The target is a lithostathine-1-beta-like protein from percomorph fish, possibly a single domain of it. Its site is made mostly of loops, with a short stretch of strand alongside, and the binder is a nanobody.

Target sequence: MLIYFHSAAVSGNDCGLRFYQKHKSWIDALQHCHNKNSTLVQITNQRVQDAVNSVLQNKSGLDGGVWIGLERSIFGVNVPWQWISGERVKEPHWSSSAFVDPLNNHCGKVIHVKESQEFKWLDEDCHKELPFICQGSLELSQSHHLGLGHLSLSPSPLIAQFRRATSSW

Starting nanobody: QVQLVESGGGLVQAEGSLRLSCLVSGDTFDDFTLGWYRQAPGKQREFVARIDDDDDTGYADSVRGRFTISKDNSKKTLYLQMGSLQPEDTAVYYCRLLWDREYWGQGTQVTVSS

Predicted complex (target, then binder):
Amino acid sequence: MLIYFHSAAVSGNDCGLRFYQKHKSWIDALQHCHNKNSTLVQITNQRVQDAVNSVLQNKSGLDGGVWIGLERSIFGVNVPWQWISGERVKEPHWSSSAFVDPLNNHCGKVIHVKESQEFKWLDEDCHKELPFICQGSLELSQSHHLGLGHLSLSPSPLIAQFRRATSSW
Amino acid sequence: QVQLVESGGGLVQAEGSLRLSCLVSGDTFDDFTLGWYRQAPGKQREFVARIDDDDDTGYADSVRGRFTISKDNSKKTLYLQMGSLQPEDTAVYYCRLLWDREYWGQGTQVTVSS
């Protein structure tokens, strides 16, 4: 049952997720994903969040968190967080501990909350070196509302160009 | 755009009760991390209670057992039921919501007289 449960209840392979244990800064992690024709995971709905949770369930060494494709511009006051595609956050999963140091923390990560055994989002210094999750560009649920059935055709990912502002400090 | 409006504050005797409300206006209310914070004069704003996006709750030690956080999704309202109030609970109480950014209400004053 448990083996089949992982296949049936969580569609990690259908979301195209791959975990990388090597620690990298957020921008180096993003570059690694791009070199694999993928990008940092964009958790745009509960289905993707469930897939992330499944990928991380049997991993150790996650105390510092795991990079995801979530960022906020350093320019402006209280500007919104967004995915590297430029898509706004719709279904957030923030830890209540988020935003303690908003001037320095402009990249998003997933942490394991041991108290509840849940996975939540947290802001973090983009220079911190963490493991990360890449997501393949063929995930149709993230791109569904854009009406572009061929997003996987371009090595210049139109979605990824939108993320520019937070990583150049 | 999301706006938060607190209500239900006021003057109450020690050992009394109050119920605070936070009406959330905007596109959606579902599955947000929500919380109550408070700030007494001359002090830093401090955590009081939270309800996570998956409905798990948490409380500051100073209010555990006396305060209860809850929400009503149909009314887009967050609540704080405060019981056994003490003078040290006197503060401005703020509602907080985490979505694409951090949102705060303007606060409601709670004053507990001895």

Numbering runs sequentially along each chain, without an antibody scheme. The nanobody's CDR3 lies along target loop residues between N78 and F99, CDR1 meets target P92, W94 and S96, and CDR2 reaches target H93, S96, E118 and K120. All structures and binding effects here are computed estimates that experiments would have to confirm. Each round modifies the best design so far, the reference.

Round 1 makes R to A at position 50 and W to S at position 99. In CDR2, R50 rests against target S96; in CDR3, W99 covers target V89 and P92 and hydrogen bonds with V89, K90 and W94. For this pair, predicted binding is far lower. No reliable pose emerges, plausibly because two small side chains cannot fill the vacated space.

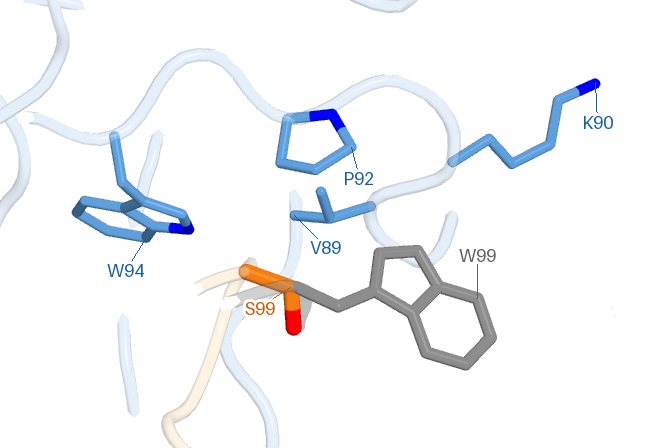
W to S at position 99, overlaid on the earlier pose near target V89, K90, P92 and W94, with the old side chain gray, the new orange and the target blue. The close-ups each come from a single predicted structure, whose polar contacts are dashed; the discussion ignores those that don't recur across predictions.

Round 2 combines F to Y at position 32, where CDR1 touches target P92, with W to D at position 99, which shares that proline. Modelled affinity turns out much lower, and the binder's placement is uncertain. Aspartate is probably a poor replacement for an indole lying on nonpolar surface, though the tyrosine may also contribute.

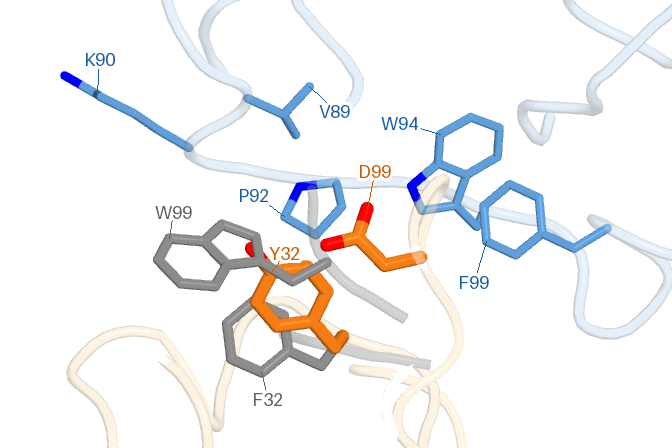
W to D at position 99 and F to Y at position 32, overlaid near target V89, P92 and W94.

Round 3 tries T to N at position 33 and D to E at position 100. Binder T33 hydrogen bonds to the target's W94 backbone and touches S96; binder D100 lies against target P80, pairs backbones with W81 and forms a salt bridge with R88. These substitutions strongly disfavor predicted binding. No dependable contacts can be read, but both side chains grow, so the fit may be sensitive to length.

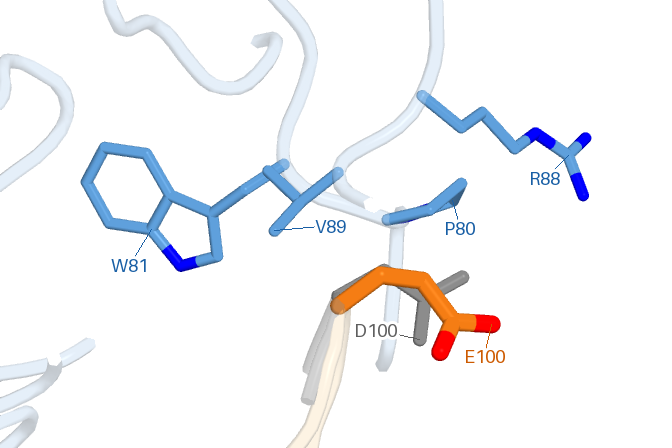
D to E at position 100, beside target P80, W81 and R88.

Round 4 makes F to L at position 32, against target P92, and R to E at position 101. Binder R101 contacts target N78 and P80, close to the similarly charged R88. For this variant, computed binding is far lower, with no settled pose. An acid near target R88 looks attractive, but any benefit may be outweighed by losing the arginine's contacts.

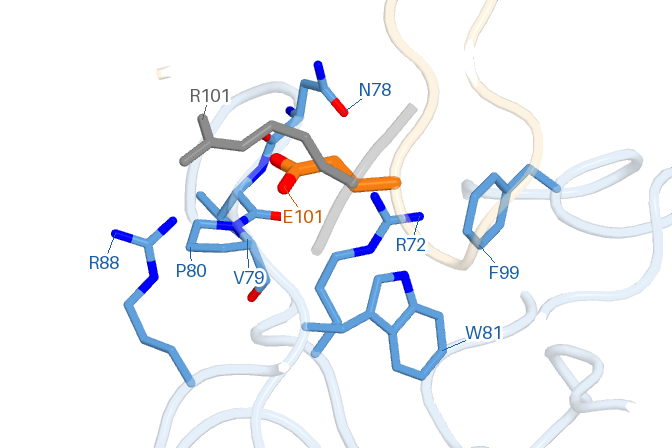
R to E at position 101, overlaid near target N78, P80 and R88.

Round 5 pairs R to K at position 96 with D to S at position 100. Binder R96 hydrogen bonds to the backbone of target S96 and A98, while D100 pairs with target R88. Predicted affinity drops sharply, and the pose is unresolved. Lysine probably cannot reproduce the guanidinium's spread of donors, and serine cannot form a salt bridge.

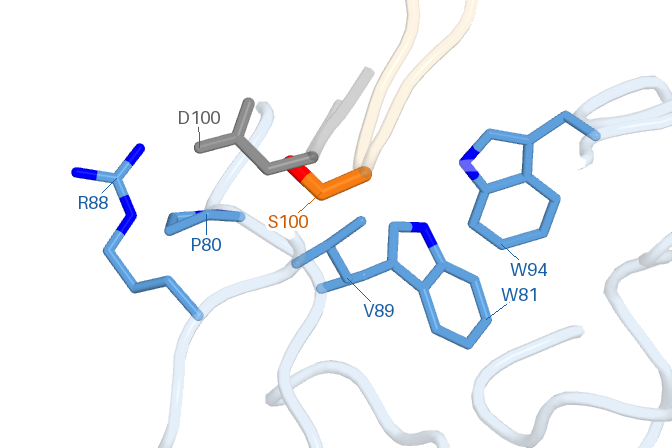
D to S at position 100, overlaid near target P80, W81 and R88.

Round 6 makes D to I at position 31, which only grazes target P92, and R to H at position 50, which leans on target S96. Together they favor predicted binding, and this design becomes the reference. Binder I31 now packs against target P92, and H50 adds a hydrogen bond to target S96. Nearby, binder D52 gains a salt bridge to target K120, while D53 loses its packing against target H93. Nonpolar cover for the proline and a compact polar partner for the serine could both help; their shares cannot be separated.

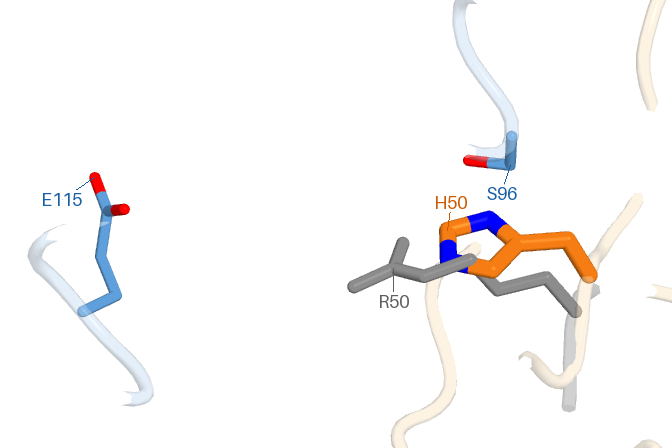
R to H at position 50, with target S96 and E115.

Round 7 tries D to I at position 56, near the like charge of target E118, and E to N at position 102. Binder E102 lies against target F99, and its backbone hydrogen bonds to target N78. For these substitutions, expected binding is much lower, without a trustworthy pose. Asparagine may be too short to reach the ring, and isoleucine may suit its polar surroundings poorly.

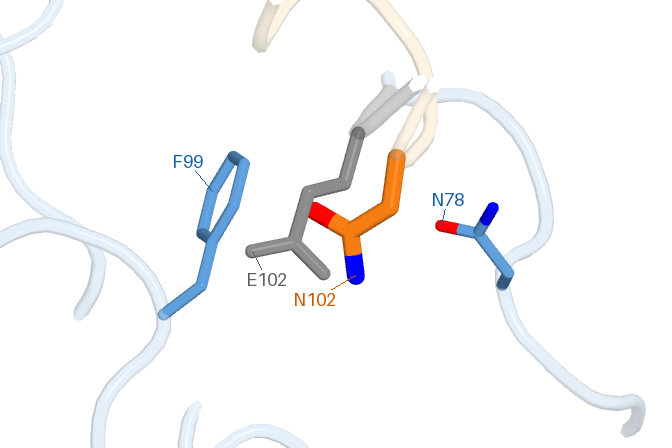
E to N at position 102, overlaid near target N78 and F99.

Round 8 makes F to V at position 32, against target P92, and D to N at position 56, near target E118. Modelled affinity turns out higher, and both substitutions enter the reference. Binder V32 only brushes the proline, and N56 lightly touches target S116 and E118. Binder I31 loses its packing on the proline, and W99 its hydrogen bond to target V89. These thinner contacts do not explain the gain, though relief of charge repulsion by a small, still polar amide might.

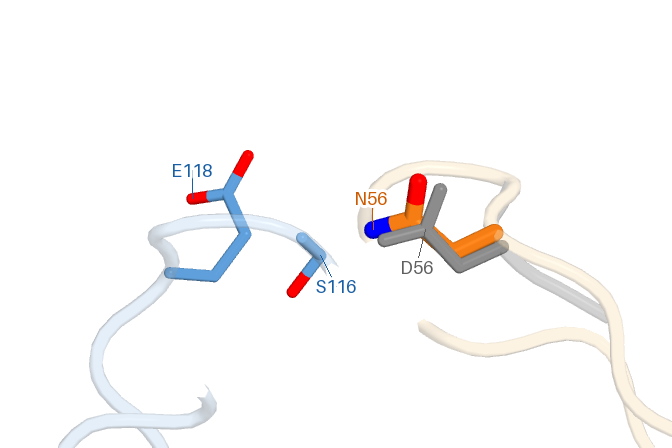
D to N at position 56, with target S116 and E118.

Round 9 makes N to D at position 56, beside target S116 and E118, and D to I at position 100, the partner of target R88. The combination heavily disfavors computed binding. The pose is uncertain, but the pair presumably restores a repulsion while removing an attraction.

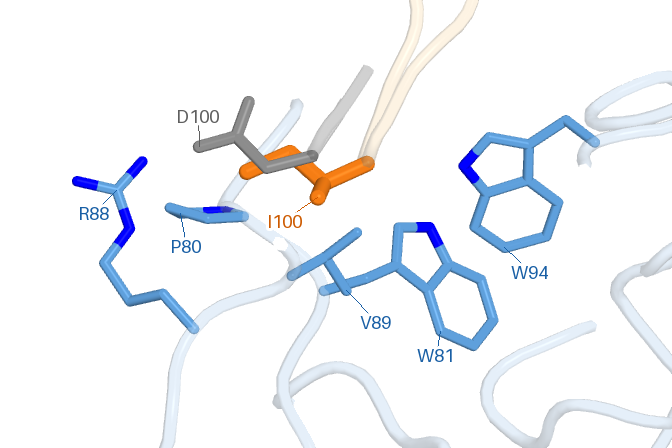
D to I at position 100, overlaid near target P80, W81 and R88.

Round 10 tries H to F at position 50 and D to E at position 53. Binder H50 hydrogen bonds to target S96, and D53 engages target H93 and K120. For this pair, predicted binding is far lower, with no clear placement. Phenylalanine lacks histidine's hydrogen bonding nitrogens, and the longer acid may overshoot its partners.

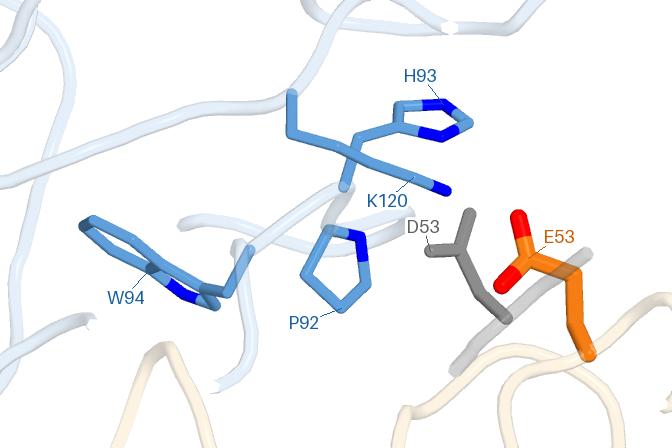
D to E at position 53, overlaid near target H93 and K120.

Round 11 combines D to Y at position 53, which contacts target H93 and K120, with E to L at position 102, against target F99. Computed affinity turns out much lower. No pose is dependable, though losing an acid beside the lysine is a plausible cost.

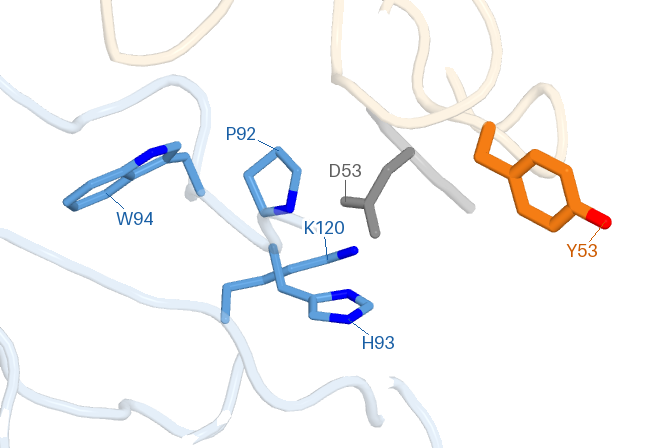
D to Y at position 53, overlaid near target H93 and K120.

Round 12 makes W to D at position 99, which contacts target K90, P92 and W94, and E to Q at position 102, beside target N78 and F99. These CDR3 substitutions strongly disfavor predicted binding and leave the pose undefined. Glutamine keeps glutamate's shape, so suspicion falls mainly on the missing indole.

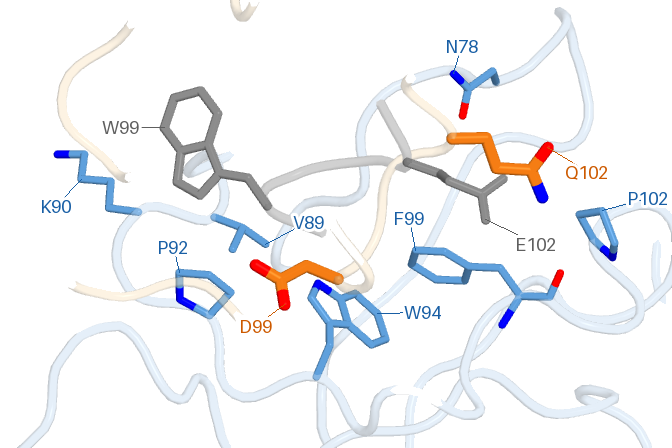
W to D at position 99 and E to Q at position 102, overlaid near target N78, P92, W94 and F99.

Round 13 tries R to G at position 96, which bonds to the backbone of target S96 and A98, and D to N at position 100, opposite target R88. For this variant, modelled binding is far lower. The pose shifts: binder G96 scarcely reaches target F99, and N100 keeps its backbone bond to target W81 and touches V89, but has no salt bridge. Binder T33 and framework Y37 pick up target F99, and framework F47 meets target V100. Meanwhile, binder T33, H50 and D52 lose their polar links to target W94, S96 and K120, a loss the new contacts apparently cannot repay.

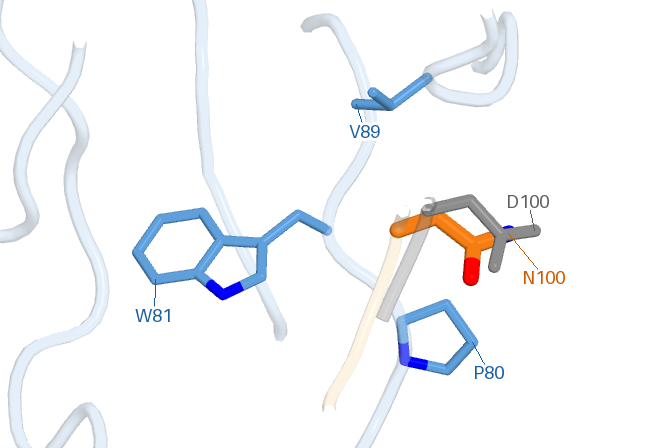
D to N at position 100, with the old binder overlaid on the new pose near target P80, W81 and V89.

Round 14 makes D to F at position 52 and D to T at position 100, the salt bridge partners of target K120 and R88 respectively. Expected affinity falls steeply. No convincing pose remains, perhaps because charge pairing goes at both ends of the site.

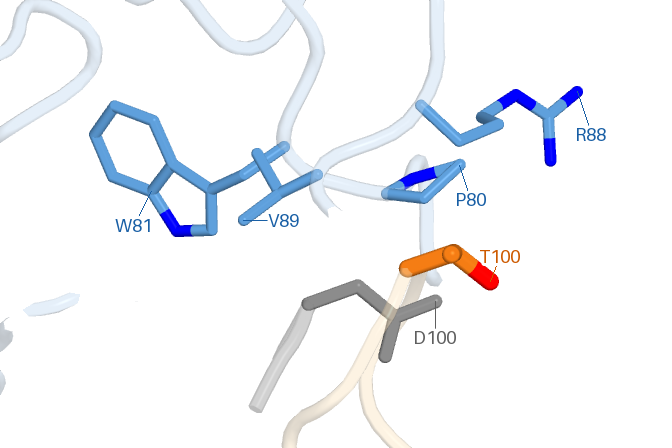
D to T at position 100, beside target P80, W81 and R88.

Round 15 pairs T to M at position 33, which bonds to the target's W94 backbone, with L to I at position 98, nestled against target W94 and F99. The pair greatly disfavors computed binding. Binder I98 retains both aromatic contacts and W99 gains packing on target K90, but M33 touches target S96 without threonine's hydrogen bond. Binder H50 and R96 also lose their hydrogen bonds to the target, suggesting that the altered shapes disturb the neighboring polar network.

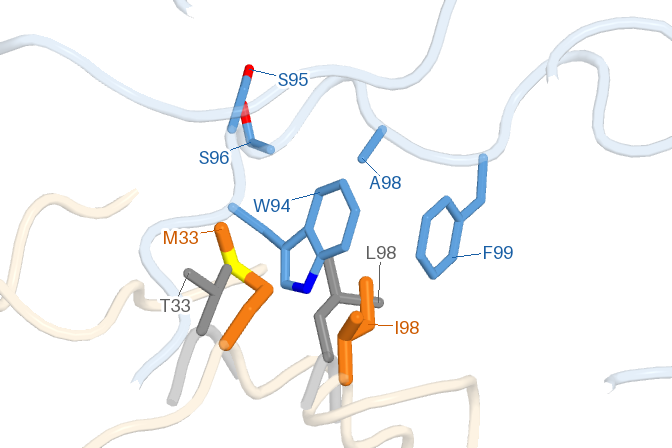
L to I at position 98 and T to M at position 33, with target W94, S96, A98 and F99.

Round 16 makes T to H at position 33, beside target W94 and S96, and D to Q at position 53, partner to target H93 and K120. For these substitutions, predicted binding is lower, though less drastically than in the preceding round. Binder H33 keeps only the serine contact, and Q53 trades both partners for a hydrogen bond to the target's P92 backbone. Binder H50 loses its bond to target S96, and D54 its packing on target E118. The new bond probably compensates only in part.

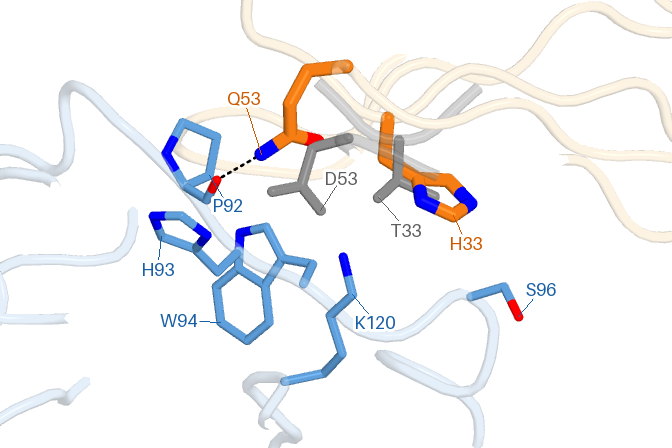
D to Q at position 53 and T to H at position 33, with target P92, H93, W94, S96 and K120.

Round 17 tries N to Q at position 56, which skims target S116 and E118, and E to L at position 102, against target F99. Modelled affinity turns out far lower, with no reliable contacts to explain why. Leucine also featured in round 11, hinting that hydrophobicity alone does not satisfy position 102.

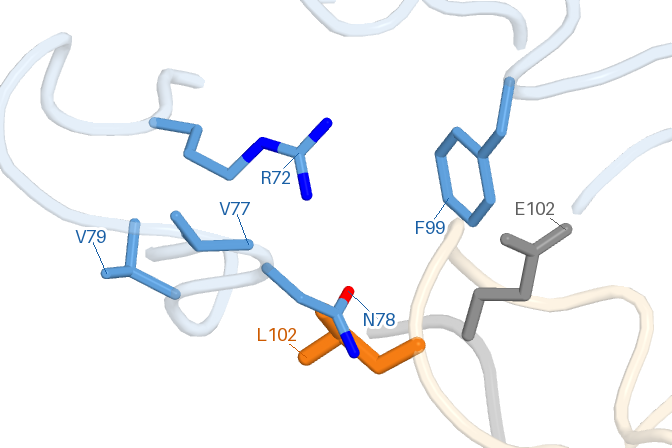
E to L at position 102, overlaid near target N78 and F99.

Round 18 combines G to K at position 58, a CDR2 residue without consistent target contact, and W to D at position 99, over target P92. These substitutions strongly disfavor predicted binding. The placement is again unclear, and losing the tryptophan is the likelier cause.

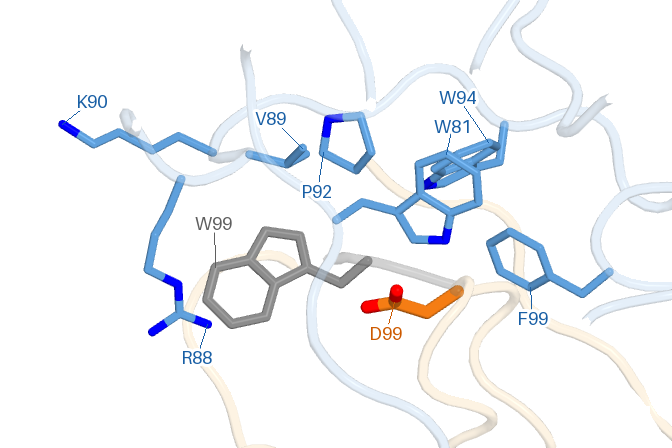
W to D at position 99, overlaid near target K90, P92 and W94.

The best design is the round 8 reference, carrying I31, V32, H50 and N56, and it is predicted to bind far better than the start, with a confidently modelled interface.

Final nanobody: QVQLVESGGGLVQAEGSLRLSCLVSGDTFDIVTLGWYRQAPGKQREFVAHIDDDDNTGYADSVRGRFTISKDNSKKTLYLQMGSLQPEDTAVYYCRLLWDREYWGQGTQVTVSS

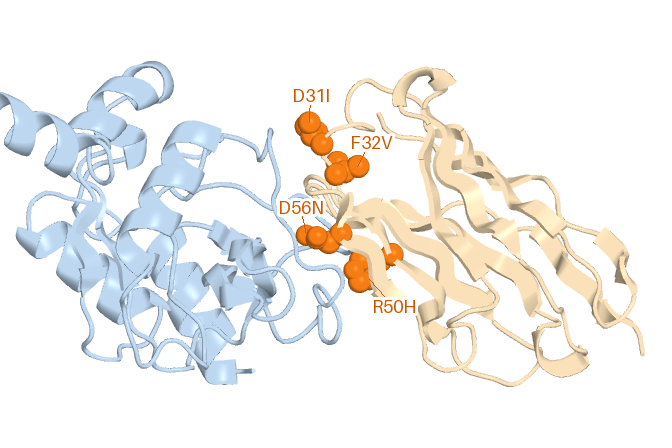
The whole final complex, with the target pale blue, the binder pale orange and side chains that differ from the start as orange spheres.

Against this target, the predictions favor an intact CDR3: arginine at 96 for the target backbone at S96 and A98, leucine at 98 against target W94 and F99, tryptophan at 99 over target P92, and aspartate at 100 facing target R88, followed by binder R101 and E102 along target N78. They also favor compact hydrogen bonding side chains, threonine at 33 and histidine at 50, near target W94 and S96, and aspartates at 52 to 54 around target K120. The edges seem more accommodating, accepting aliphatic residues at 31 and 32 and a neutral asparagine at 56. Because substitutions come in pairs, each preference is an inference, but the predictions argue against removing the tryptophan, enlarging position 33, or altering the charge or reach of the salt-bridging aspartates.